Interviewer: A phenylalanine sits among other aromatic residues, midway along one of the target's strands. What protein is this?

Designer: Nicotinate-nucleotide adenylyltransferase from Aquaticitalea lipolytica, possibly just one domain. Every structure and outcome here is computed rather than measured.

Interviewer: Here is the target: MKTYVLGFILLGITNLNFAQNELAYVAVNNMDMLENSRVEATMLNTNFVEAFKLSKVPQRAQNFQKYVASYDISETSVYATKENTTYTVVFKEGDNTITNVYDQGGVILASDQSFTNIRLPYDIMANLAKSHPGWAFDKIQCDIKYMPNKTPLITYKVVLRQDDKRKMIKLSA

And the starting 83-residue minibinder: MMSEDEEFYEKAKERARRAIIEAFERGGILVLVVPPKGSDLTPEQRRLVLEAIMEALDEVNEELGGKYSEQVESLKEEIEKLK

In silico complex, binder last:
Amino acid sequence: MKTYVLGFILLGITNLNFAQNELAYVAVNNMDMLENSRVEATMLNTNFVEAFKLSKVPQRAQNFQKYVASYDISETSVYATKENTTYTVVFKEGDNTITNVYDQGGVILASDQSFTNIRLPYDIMANLAKSHPGWAFDKIQCDIKYMPNKTPLITYKVVLRQDDKRKMIKLSA
Amino acid sequence: MMSEDEEFYEKAKERARRAIIEAFERGGILVLVVPPKGSDLTPEQRRLVLEAIMEALDEVNEELGGKYSEQVESLKEEIEKLK
């Protein structure tokens, strides 16, 4: 039995694999603690935050959007020192998901978002109620696509219910 | 004796399991950082990490009685897009 061979294999694996396993992958942050700290919004992604404020996205969704806008990609343990790479980060809060692409400096280059239990804009709600008398709102999903220098694309998927019947309506905002 | 890839995979999965359990049972925001192309990972190691995270999702959900199946499938779909 050769102790050197076993030790070398474990050392090589531990040095490379251990660093990557510690660094790559999954963390949990508590949004409630961050809200209590009153952390100022990051200046890097002010335009991202303002885009959803101007689009009158509900405050609950904006809180999650502010969290990801302030996420510091340089503190991720997989932050590469090699230049000009991008980082894809998936954030999950309950049934809500935000997937962002960040540049190496932490600027959001793209964002795809999905929210449930979000309120419809009043005009959309009123028009649907008027055109679907006797139907009730069952589920509302809001999908958002963001890119710099473009107005966010906001899509609502609304499920209406009448007795056992269901209808799904897709609307752009 | 585990191979280098097996040890790498198992460490990635164990890390993922701890974070997933914390997110599902205690709340908070689950943050998944996909290893970038410029990282020190080979393309195969990057794939192994993503597979380990997906297996960790399935394992934790099963251990918790299937309580999070819809969230797990949604996350796995997002991860598959990034492979």

How do they meet?

Designer: The binder's strand lies between target strands, making backbone hydrogen bonds with Y25, A27 and N29 on one side and V90 and K92 on the other. Binder I29 and V31 touch that phenylalanine, target F91.

Interviewer: Take binder swaps A19->L and L82->T. These helix residues touch target V26 and T88, respectively. Improvement or regression?

Designer: A predicted regression. Both contacts survive and L19 reaches target F8, but the binder shifts, losing its D40 salt bridge to target K82. Leucine's bulk may displace it.

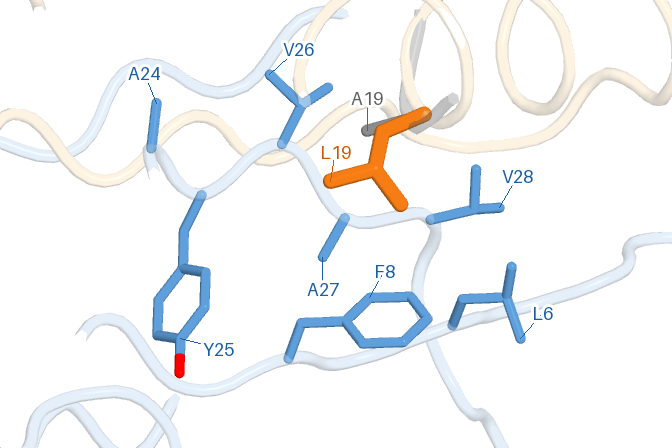
A19->L near target F8 and V26, with the old side chain gray, the new orange and target residues blue. Dashes in these pictures mark polar contacts in a single prediction; the description keeps to bonds found in a majority of the models.

Interviewer: Suppose the binder acquires I29->L and Q71->E. I29 nestles among target M31, F64, Y67, F91 and E93; Q71, in the third helix, touches target K92. Which way does binding move?

Designer: Sharply downward, the model suggests, with no reliable placement. The pocket may prefer isoleucine's shape, though the added charge could also matter.

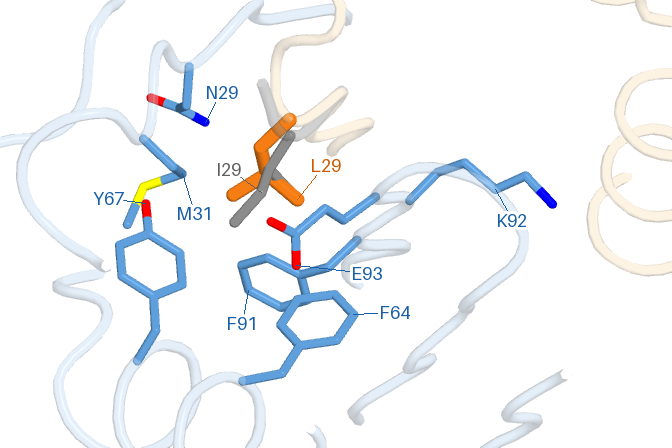
I29->L near target F64, Y67 and F91.

Interviewer: Loop residue G28 grazes target V28, N29, K92 and E93, and helical L75 leans on target K92. Do G28->A and L75->I make association less stable?

Designer: Yes, in the prediction. I75 keeps its contact, but the binder moves and A28 only brushes K92. Glycine's flexibility may help just before the strand.

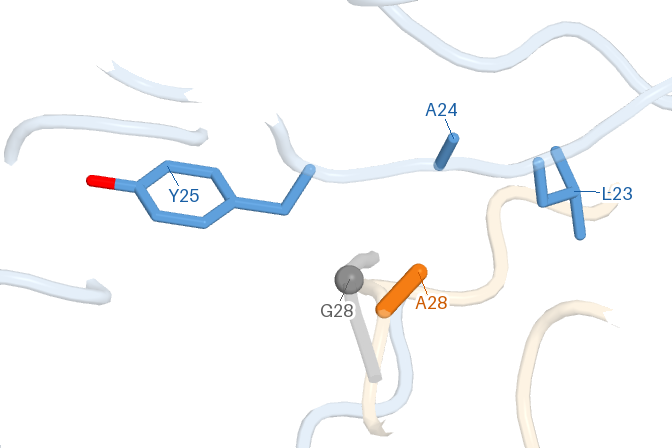
G28->A, with the old binder overlaid on the new pose, and target L23, A24 and Y25.

Interviewer: Are V31->P and P36->L a step forward or back? V31 bonds to target A27 and touches Y71 and F91; loop residue P36 meets target Y87.

Designer: A long step back, as modelled, with no trustworthy pose. Proline lacks a backbone amide hydrogen, so it probably disrupts strand pairing.

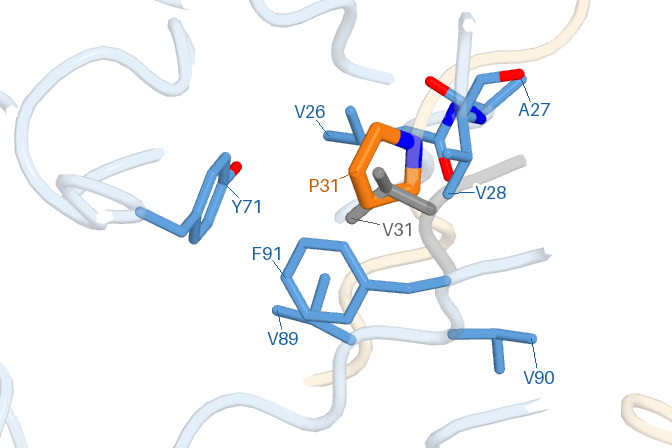
V31->P near target A27, Y71 and F91.

Interviewer: In the first helix, E4 has no steady contact and K11 skims target F18. Where would E4->F and K11->W send binding?

Designer: Downward, most likely. F4 meets target G12, while W11 touches target L16 and hydrogen-bonds to Q20. Yet the binder shifts and its D40 salt bridge goes, perhaps outweighing those gains.

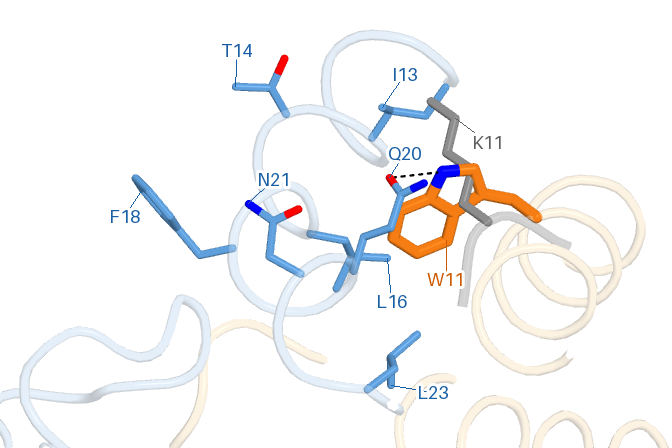
K11->W near target L16, F18 and Q20.

Interviewer: Helical A12 has no regular partner; strand residue L30 touches target V26 and bonds to K92. Do A12->V and L30->I destabilize the complex?

Designer: They are predicted to. V12 finds no partner, and I30 keeps the backbone bond but loses V26. The shifted pose brings binder E70 near target D95, possibly causing repulsion.

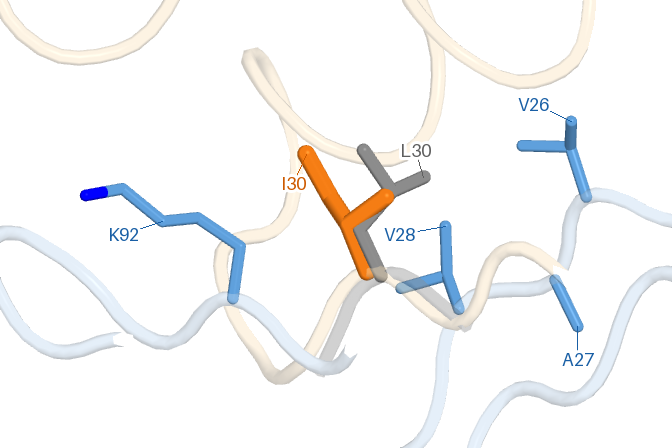
L30->I near target V26 and K92.

Interviewer: Is a mutant with F8->N and L30->Y better or worse? Binder F8, in the first helix, lacks steady contacts; L30 has those V26 and K92 contacts.

Designer: Far worse by prediction, with no dependable pose. Tyrosine may fit poorly, or losing phenylalanine may loosen the binder's fold.

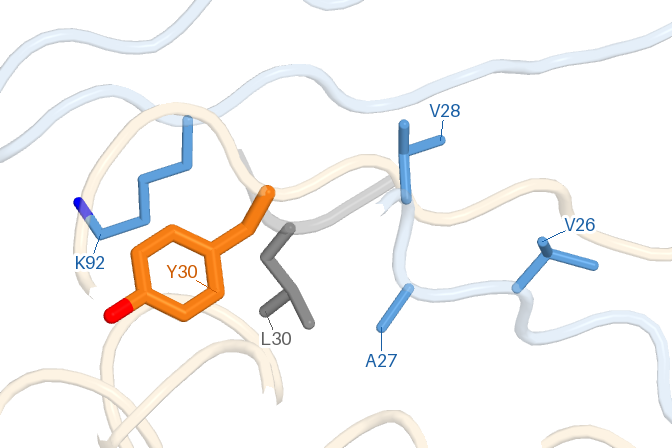
L30->Y near target V26, V28 and K92.

Interviewer: Neither helical E4 nor loop residue L41 steadily touches the target. With E4->L and L41->A, which way does binding go?

Designer: Upward, most likely, and this mutant becomes the current lead. L4 merely brushes target L10, but the binder resettles so that its A41, P35 and V49 gather around target L23. The smaller alanine may make room for that leucine.

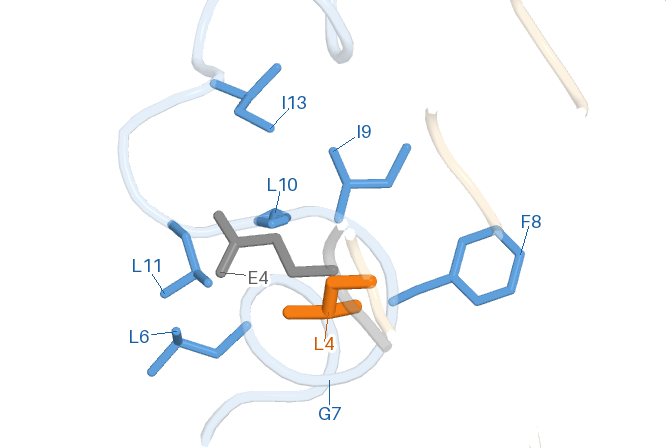
E4->L near target I9, L10 and L11.

Interviewer: In the current lead, binder F8 also touches target L23, and I29 fills its pocket. Do F8->L and I29->H weaken association?

Designer: Greatly, says the model. L8 still reaches L23. H29 keeps its backbone bond and adds a hydrogen bond to target E93, but loses M31 and F91. A polar ring probably suits this oily pocket poorly.

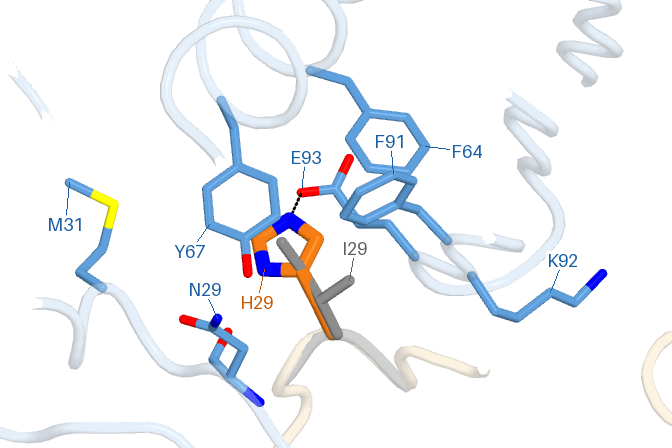
I29->H near target M31, F91 and E93.

Interviewer: Are L4->E and L30->S an improvement or a regression? L4 grazes target L10, and L30 now shows only its backbone bond to target K92.

Designer: A large predicted regression, without a credible pose. Serine may remove hydrophobic support for the strand, though the swaps aren't separated.

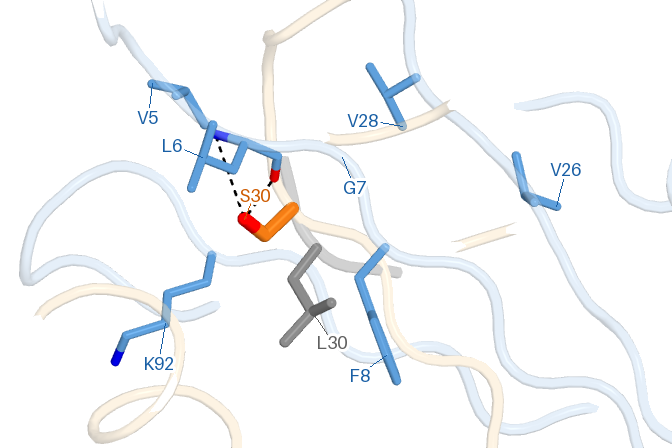
L30->S near target V26, V28 and K92.

Interviewer: Helical E7 has no steady partner, and strand residue L32 bonds to target V90. If the current lead takes E7->K and L32->I, where does binding head?

Designer: Upward in the model, making this the current lead. I32 keeps its bond and adds contact with target V26, while binder Q71 gains a hydrogen bond to K92. Isoleucine's branching suits strands, which may explain it; K7 stays unengaged.

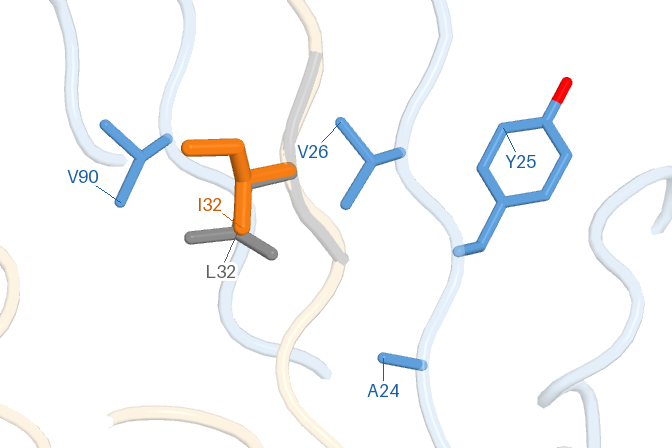
L32->I near target V26 and V90.

Interviewer: K11 now lacks steady contacts, and G28 still skims target V28, N29, K92 and E93. Do K11->Y and G28->D reduce stability?

Designer: Yes, as computed. Y11 finds no partner and D28 presses against target V28. The binder shifts, losing R15's salt bridge to target E22 and Q71's hydrogen bonds to target K92 and D95. Again, glycine may fit best.

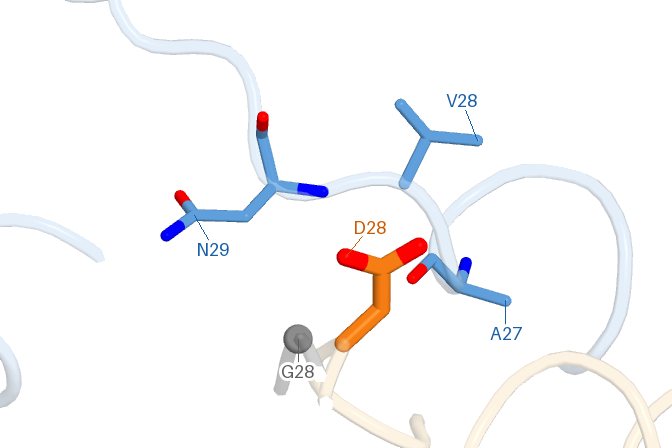
G28->D near target A27, V28 and N29.

Interviewer: What about L4->E with K83->L, at the binder's tip? Neither position steadily touches the target now. Gain or loss?

Designer: Neither; predicted binding is on par, so the current lead stays. Both remain unengaged. That hints that position 4 matters little, and that L41->A and L30->S drove their respective results.

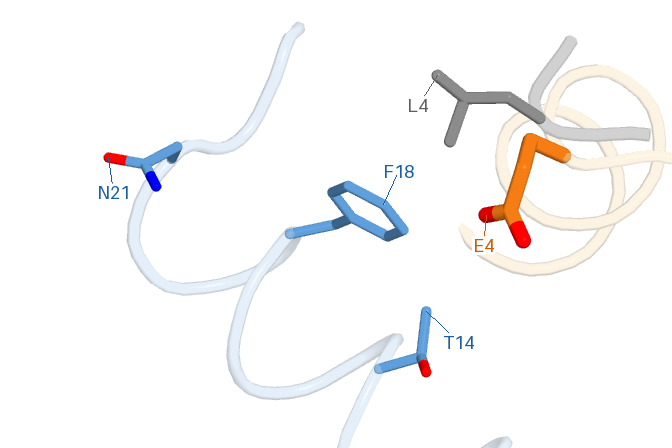
L4->E with target T14, F18 and N21.

Interviewer: L30 bonds to target K92, and V34, just past the strand, bonds to and touches target T88. Where would L30->E and V34->F take binding?

Designer: Steeply downward, most likely, with no convincing pose. Charge may be unwelcome near target V26, or phenylalanine may crowd T88.

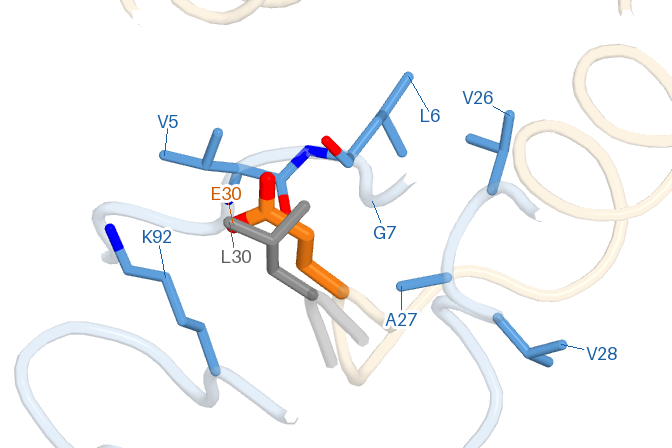
L30->E near target V26, V28 and K92.

Interviewer: Helical A16 touches target V26, and loop residue S39 brushes target K82. Do A16->V and S39->E loosen association?

Designer: The prediction is yes. Neither new residue holds a contact, and the binder shifts, losing the R15 salt bridge and Q71 hydrogen bonds. Valine may be too bulky here.

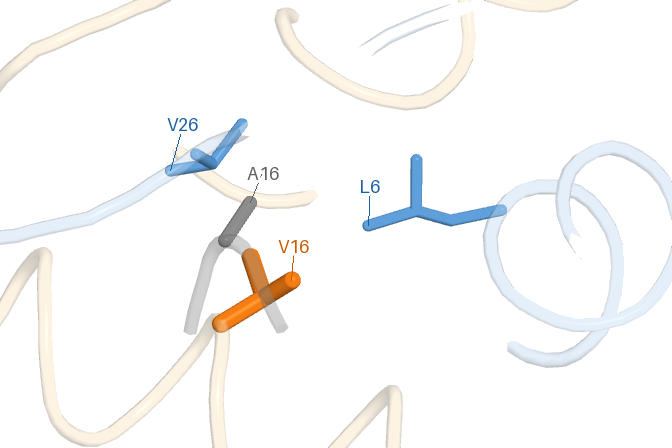
A16->V, with the old binder overlaid on the new pose, and target L6 and V26.

Interviewer: Which design comes out best?

Designer: The one carrying E4->L, L41->A, E7->K and L32->I. Its predicted binding is far better than the start's, and its modelled interface is confident.

Its sequence: MMSLDEKFYEKAKERARRAIIEAFERGGILVIVVPPKGSDATPEQRRLVLEAIMEALDEVNEELGGKYSEQVESLKEEIEKLK

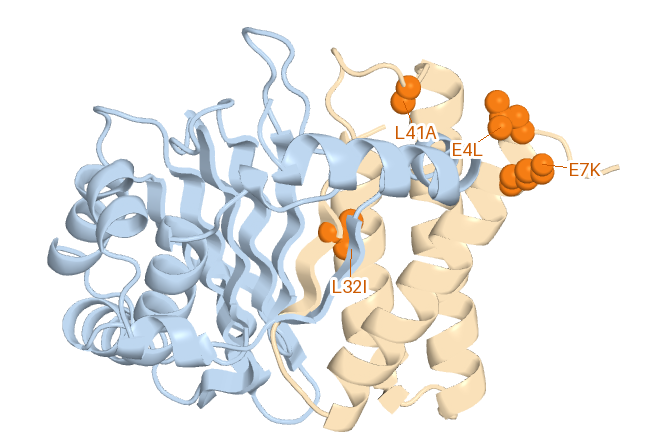
The final complex, target pale blue and binder pale orange, with side chains that differ from the start as orange spheres.

Interviewer: So what does this target want?

Designer: The predictions favor unbroken backbone pairing along binder positions 29 to 34, with hydrophobic side chains: I29 in the pocket of target F64, Y67 and F91, leucine at 30, V31 against target Y71, I32 against V26 and V33 against V89. They favor glycine at 28, alanines at 16 and 19 beside target V26, and a small residue at 41 near target L23. At the edges, binder R15 pairs with target E22, and Q71 with K92 and D95.

They disfavor proline or polar side chains in the strand, and extra bulk that shifts the binder, even when it adds contacts. Since the swaps come in pairs, each single-position preference remains an inference.